Nanobody edits against bacterial phosphoribosyl-AMP cyclohydrolase

The starting design is a 124-residue nanobody that sits with all three binding loops (CDR1, CDR2 and CDR3) against bacterial phosphoribosyl-AMP cyclohydrolase, an enzyme of histidine biosynthesis. All structures and outcomes here are computed rather than measured, so they may be mistaken.

Target sequence: MSDNPQEYELDWDVEKRLKLNDAGLVPAIVQADGTNEVLMMAWMDTHALAYTLATRRGTYFSRSRNEYWIKGLTSGNVQEVTGLALDCDGDTVLLTVKQTGGACHTGAHTCFDNDVLL

Starting binder sequence: EVQLVESGGGVVQPGRSLRLSCAASGFKVNVRSMHWVRQAPGKGLEWIGNIRSSGKTDYNPSLKSLVTISRDDSTNTLYLQMNSLRAEDTAIYYCARGAGSRSGGGGGFHFDYWGKGTLVTVSS

Predicted starting complex, target first:
Amino acid sequence: MSDNPQEYELDWDVEKRLKLNDAGLVPAIVQADGTNEVLMMAWMDTHALAYTLATRRGTYFSRSRNEYWIKGLTSGNVQEVTGLALDCDGDTVLLTVKQTGGACHTGAHTCFDNDVLL
Amino acid sequence: EVQLVESGGGVVQPGRSLRLSCAASGFKVNVRSMHWVRQAPGKGLEWIGNIRSSGKTDYNPSLKSLVTISRDDSTNTLYLQMNSLRAEDTAIYYCARGAGSRSGGGGGFHFDYWGKGTLVTVSS
């Protein structure tokens, strides 16, 4: 199976429901399967979304690195996608995942654990 | 080079089952939606159904109880299982690759590659 998300194209009946931003991206909220705990937020283009649907591997577009990243490919902290939905106006994606290890690059369980303001 | 080659057609008795194959080359069969379409003699094209990259299937409601579409990613092959065949199922059966949103433009189903078709004749 290819590890190149750009080979995957989104079906038109799905893509027509998306409202991508000017960079061709949509925000993705990632929640834990079972608990619905919010683990992280990331960005996806249509290729990342298509690849995720085909492979069930949580896959995102890094704006700072201008490249795709398949979550856990190098760290082993993989995300198995068990659900994927668009919000009501198509400008946000909700991913439900079984997360191996911490979701955050810092090693934390979620990306919201370390800098609590309230 | 993208190619789609159907096989498994032939003469079959009413009430029997038949499985058609579509061998894909030049692309991985799971990167696009894959479709089955048929054309009966003297008639227009009739969409049978599809299987998406995700594995989700959708069927023409009039055929839903009689057909099953599946895909084997390891052999890069698409299948159409047809059951309880009737004389009106006599047709040339094609597999087709979905064009994707960027390739096809517009609404509706668009296909960028088709096979040559395989003839199924349902006759006693």

Numbering runs sequentially along each chain and follows no antibody scheme. In CDR1, binder K28 hydrogen-bonds to target S2, N30 rests on target Y8, V31 lies against target E7 and Y8, and R32 forms a salt bridge with target E9. In CDR2, R52 pairs with target D11 and D13, while S54 contacts target L53 and R56. In CDR3, S101 meets target W12 and hydrogen-bonds to target E15, and G106 makes a backbone hydrogen bond with W12.

1. Problem: What does N30H+R102Y+S103D+G108N, spanning CDR1 and CDR3, do to the starting design? Solution: Predicted affinity falls. Binder N30 originally rests on target Y8, R102 and G108 only graze target E9 and W12, and S103 has no steady partner. The candidate cannot be placed reliably, so its contacts are unknown and no single edit can be blamed. The start remains the current lead.

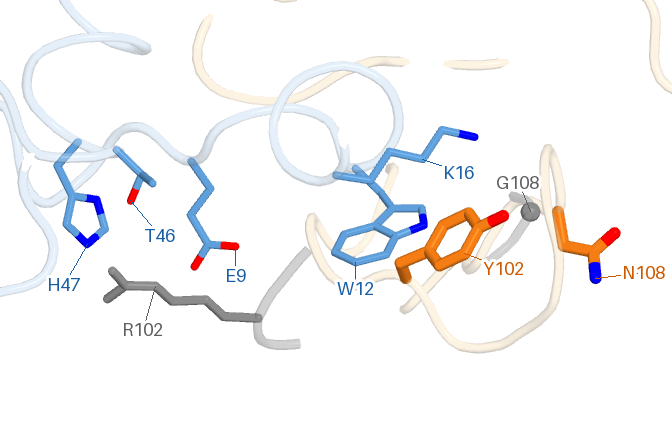
R102Y and G108N overlaid on the earlier pose near target E9 and W12, with old side chains gray, new ones orange and target residues blue. These views use one predicted model apiece and draw its polar contacts as dashes; only those that persist from model to model count as bonds in the text.

2. Problem: How does K28P+N30K+R52Y+S53T fare in CDR1 and CDR2? Solution: It underperforms in silico and is dropped. The edits replace the binder residues that meet target S2, Y8, D11 and D13, along with one that brushes A54. No dependable pose emerges. A neutral tyrosine cannot reproduce the salt bridges of binder R52, which is one plausible cost among several.

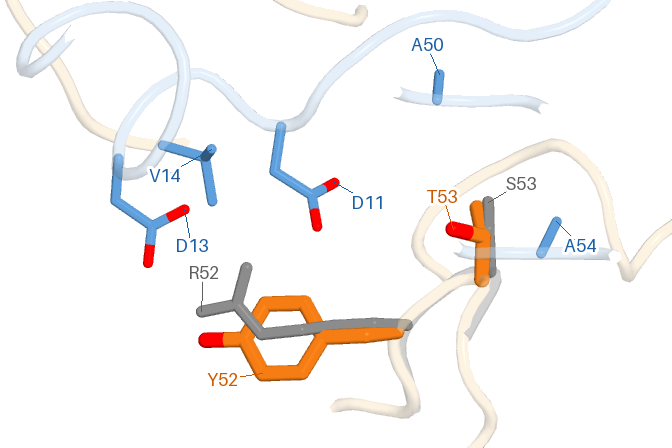
R52Y and S53T overlaid on the earlier pose near target D11, D13 and A54.

3. Problem: What happens when CDR3 receives S101V+R102S+G106A+G108R? Solution: The current lead outperforms this candidate in silico and stays. Valine lacks the hydroxyl that binder S101 can offer target E15, and replacing two glycines near target W12 may restrict the loop. Binder R102, which skims target E9, also goes. With no trustworthy placement, these explanations remain inferences.

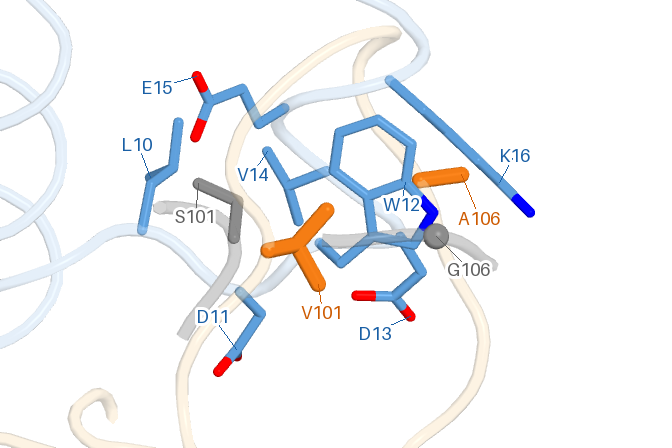
S101V and G106A laid onto the earlier pose beside target W12 and E15.

4. Problem: What comes of editing all three loops with N30V+R52N+S101N+G106W? Solution: Predicted affinity falls, and the set is discarded. The original residues all have target partners: Y8 for binder N30, D11 and D13 for R52, W12 and E15 for S101, and W12 for G106. Lost charge or added bulk could matter, but the new arrangement is too uncertain to tell.

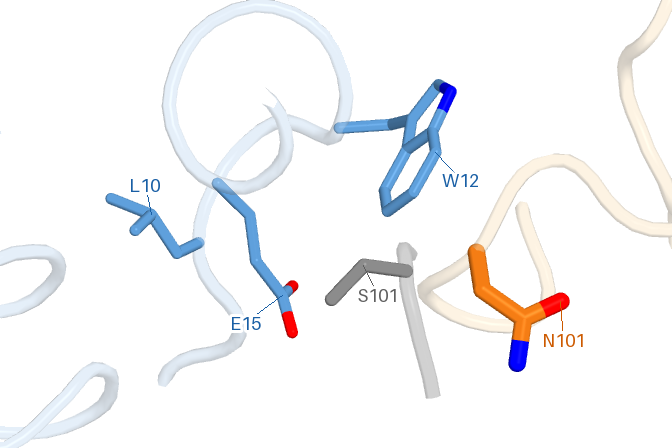
S101N with target L10, W12 and E15.

5. Problem: How does R32A+S33D+R52Y+S53T, in CDR1 and CDR2, compare with the current lead? Solution: It underperforms in silico, leaving the start in place. The binder loses the arginines that pair with target E9, D11 and D13, and gains an aspartate near D11. That shift toward negative charge probably suits this acidic stretch poorly, although there is no reliable pose to confirm it.

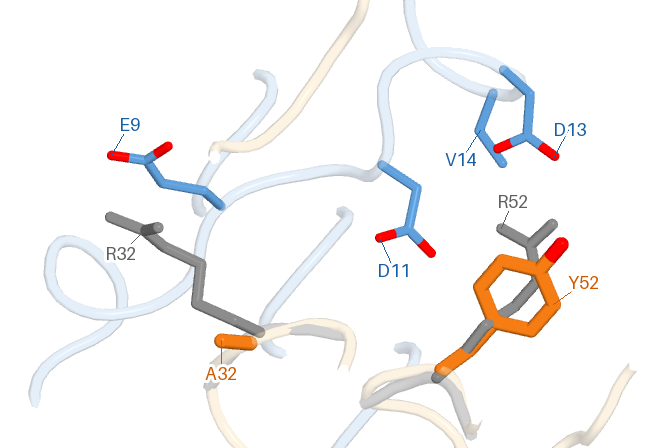
R52Y and R32A superimposed on the earlier pose near target E9, D11 and D13.

6. Problem: What does S53I do on its own in CDR2? Solution: Predicted affinity rises. Where serine only brushes target A54, isoleucine nestles against target A50 and L53. A larger hydrocarbon side chain seems to suit this nonpolar patch of helix. Binder R32 also gains a hydrogen bond to the backbone of target E7. The candidate becomes the current lead.

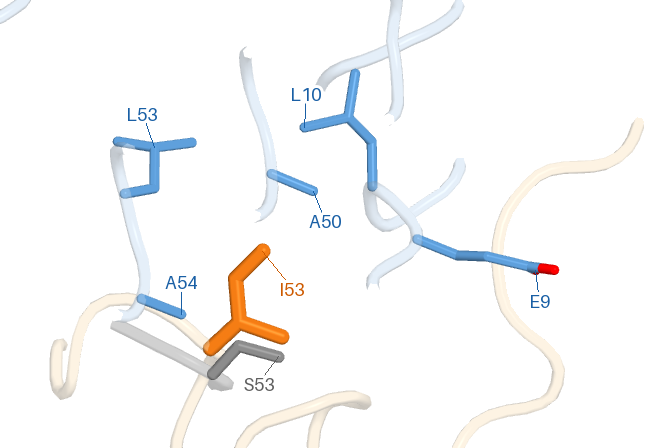
S53I with target A50, L53 and A54.

7. Problem: Which way does K28N in CDR1 move the design? Solution: The candidate underperforms in silico, so lysine stays. Both side chains make only glancing contact around target S2 and Y8. Elsewhere, binder N30 gains a hydrogen bond to target Y8 and R52 gains packing against target D11, while binder S33 loses its hydrogen bond to D11. These mixed changes do not clearly explain the result.

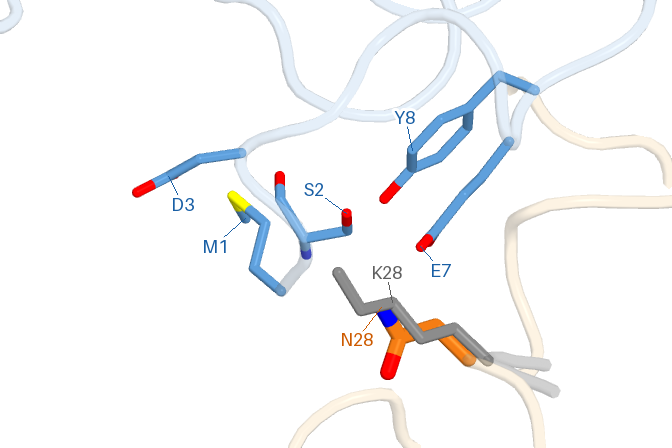
K28N among target M1, S2, D3, E7 and Y8.

8. Problem: What is the effect of N30R in CDR1? Solution: Predicted affinity falls, and the edit is set aside. Asparagine lies against target Y8, whereas arginine hydrogen-bonds to it without the same packing. Binder R32 also loses its bond to the backbone of target E7. The long, flexible side chain may fit this spot less well than a compact one.

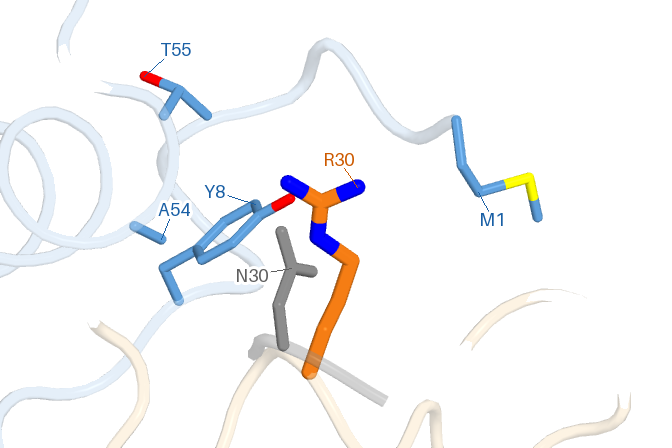
N30R with target M1, Y8, A54 and T55.

9. Problem: How does the design respond to V31A in CDR1? Solution: It outperforms the current lead in silico, and V31A is carried forward with S53I. Alanine gives up valine's contact with target E7 but keeps the packing on Y8 and a backbone-to-backbone hydrogen bond with E9. Binder N30 gains a hydrogen bond to target Y8, while binder R32 and S33 lose theirs to target E7 and D11. A smaller side chain may let the loop settle more comfortably, though the contacts alone do not establish this.

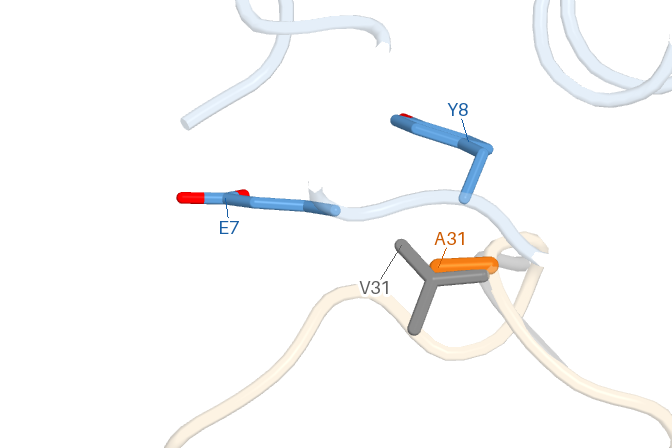
V31A beside target E7 and Y8.

10. Problem: What follows from N30W in CDR1? Solution: Predicted affinity falls, so asparagine is kept. Like asparagine, tryptophan both rests on target Y8 and hydrogen-bonds to it. It also reaches target M1, and binder K28 gains a salt bridge with target E7. The added contacts do not account for the decline. Taken with N30R, the result suggests that large side chains carry a cost here.

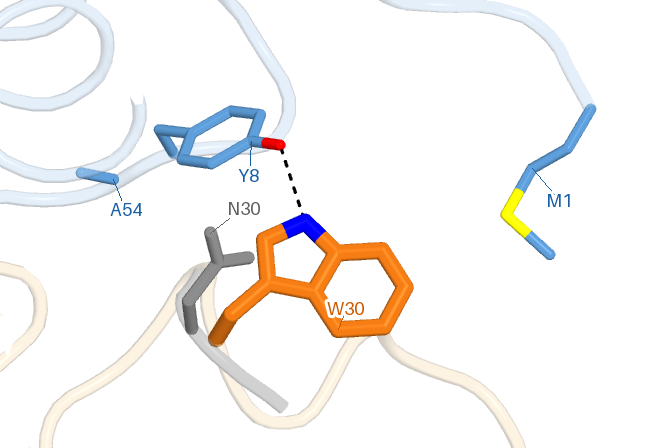
N30W with target M1, Y8 and A54.

11. Problem: What does R32K change in CDR1? Solution: The candidate underperforms in silico and is not kept. Lysine still lies against target E9, but the salt bridge disappears. Binder G100 gains a backbone hydrogen bond to E9 and binder R102 settles against target W12, apparently without compensating. Positive charge alone seems insufficient, perhaps because arginine's broad guanidinium group reaches the carboxylate better.

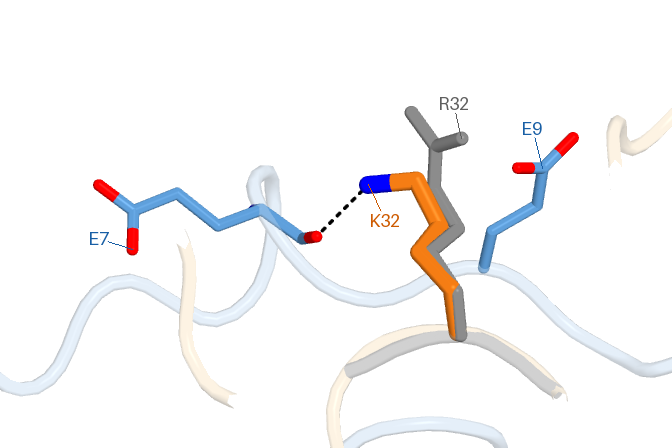
R32K near target E7 and E9.

12. Problem: How does S33E+A99G+G100Y+S101T fare across CDR1 and CDR3? Solution: Predicted affinity falls sharply, and the current lead stands. Before the edits, binder S101 hydrogen-bonds to target E15 and the backbone of L10, while the other three positions lightly touch target E9, L10 or D11. The candidate has no credible placement. Glutamate might repel D11 and tyrosine might crowd the loop, but their effects cannot be separated.

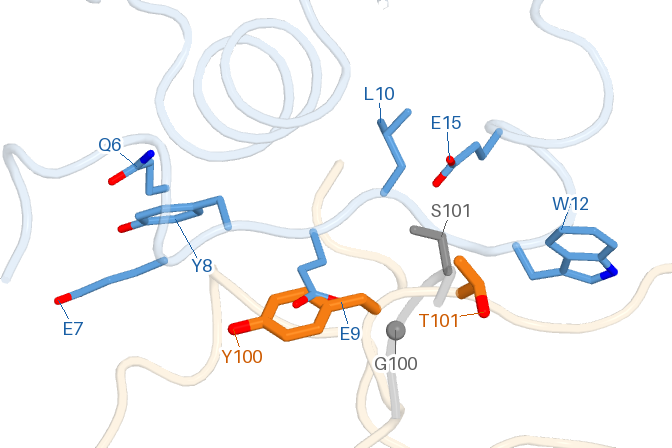
S101T and G100Y overlaid on the earlier pose near target E9, L10, W12 and E15.

13. Problem: What results from K28P+S33T+S54T+G104Y, spread over all three loops? Solution: Predicted affinity rises, and all four edits enter the current lead. Binder P28 sits against target S2, E7 and Y8, where lysine makes only slight contact. Binder T33 turns a faint touch on target D11 into a hydrogen bond. T54 retains serine's packing on target L53 and backbone hydrogen bond with R56. Y104 has no steady partner, whereas glycine grazes target W12, and binder I53 loses packing on target L10. The proline contacts and the new hydrogen bond are plausible contributors, but neither edit is tested alone.

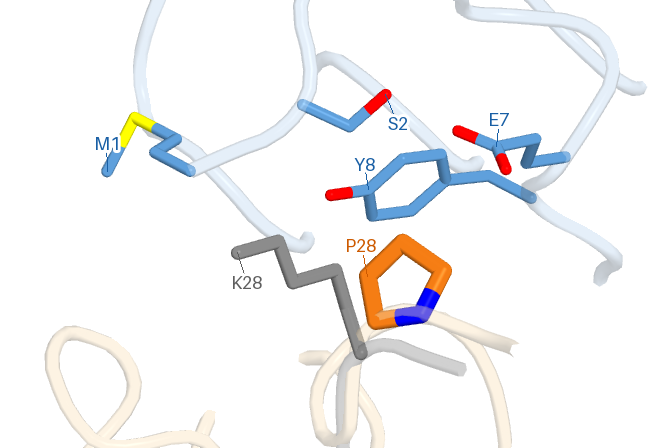
K28P with target M1, S2, E7 and Y8.

14. Problem: Where does R32T in CDR1 leave the design? Solution: It underperforms in silico, so arginine remains. Short, neutral threonine hardly reaches target E9, losing both the packing and the salt bridge. Together with R32K, this supports the inference that the arginine-glutamate pair matters.

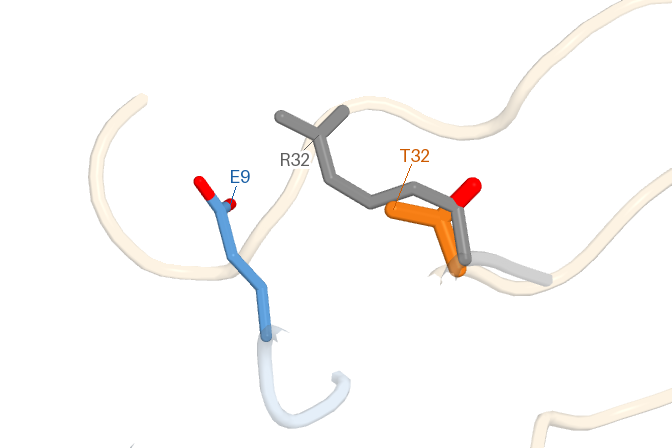
R32T beside target E9.

15. Problem: What happens with P28Y in CDR1? Solution: Predicted affinity falls steeply, and proline is retained. Proline fits against target S2, E7 and Y8, whereas the tyrosine candidate cannot be positioned with confidence. The loss belongs to this one edit, though its cause is uncertain: tyrosine may be too bulky, or it may release a loop shape that proline holds.

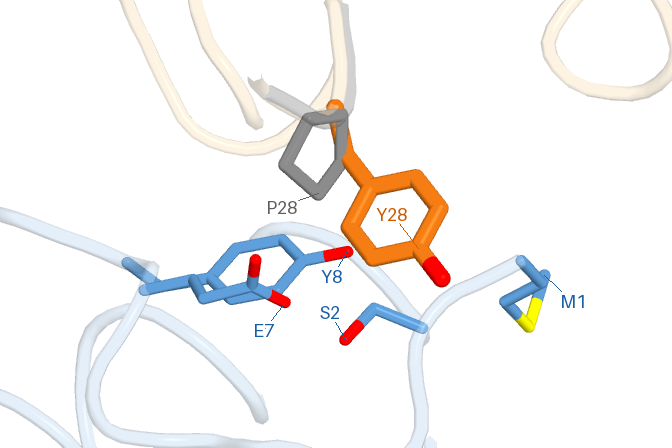
P28Y laid onto the earlier pose near target S2, E7 and Y8.

The best design overall is candidate 13, which carries K28P+V31A+S33T+S53I+S54T+G104Y relative to the start. It far outperforms the starting design in silico, and its interface is predicted with moderate confidence.

Final binder sequence: EVQLVESGGGVVQPGRSLRLSCAASGFPVNARTMHWVRQAPGKGLEWIGNIRITGKTDYNPSLKSLVTISRDDSTNTLYLQMNSLRAEDTAIYYCARGAGSRSYGGGGFHFDYWGKGTLVTVSS

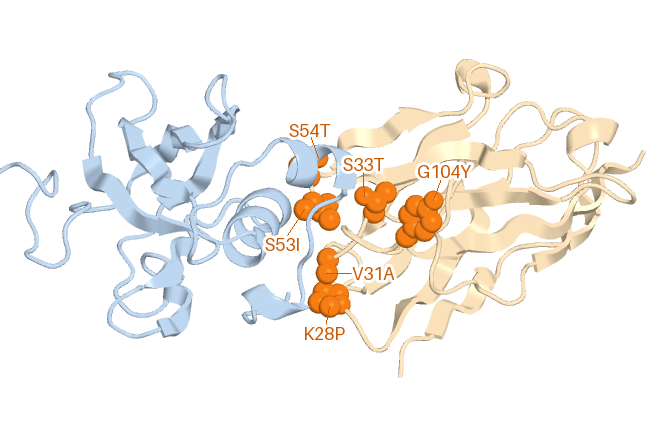
The whole final complex, with the target pale blue, the binder pale orange and side chains that differ from the start as orange spheres.

Against this target, the predictions favor a binder that complements the acidic stretch from E9 to E15. Arginine at binder position 32, paired with target E9, has the most direct support. Binder R52 pairs with target D11 and D13, T33 hydrogen-bonds to D11, and S101 and R102 meet target E15 through a hydrogen bond and a salt bridge, respectively. These four positions are edited only in groups, so their individual worth is less certain.

Around target S2, E7 and Y8, the predictions favor compact binder residues: proline at 28, asparagine at 30 and alanine at 31. Against target A50 and L53, they favor hydrophobic isoleucine at binder position 53, with serine or threonine making equivalent contacts at 54. They weigh against large side chains at binder position 30, tyrosine or asparagine at 28, lysine or threonine at 32, and sets of edits that remove R52 or rework CDR3 in several places at once.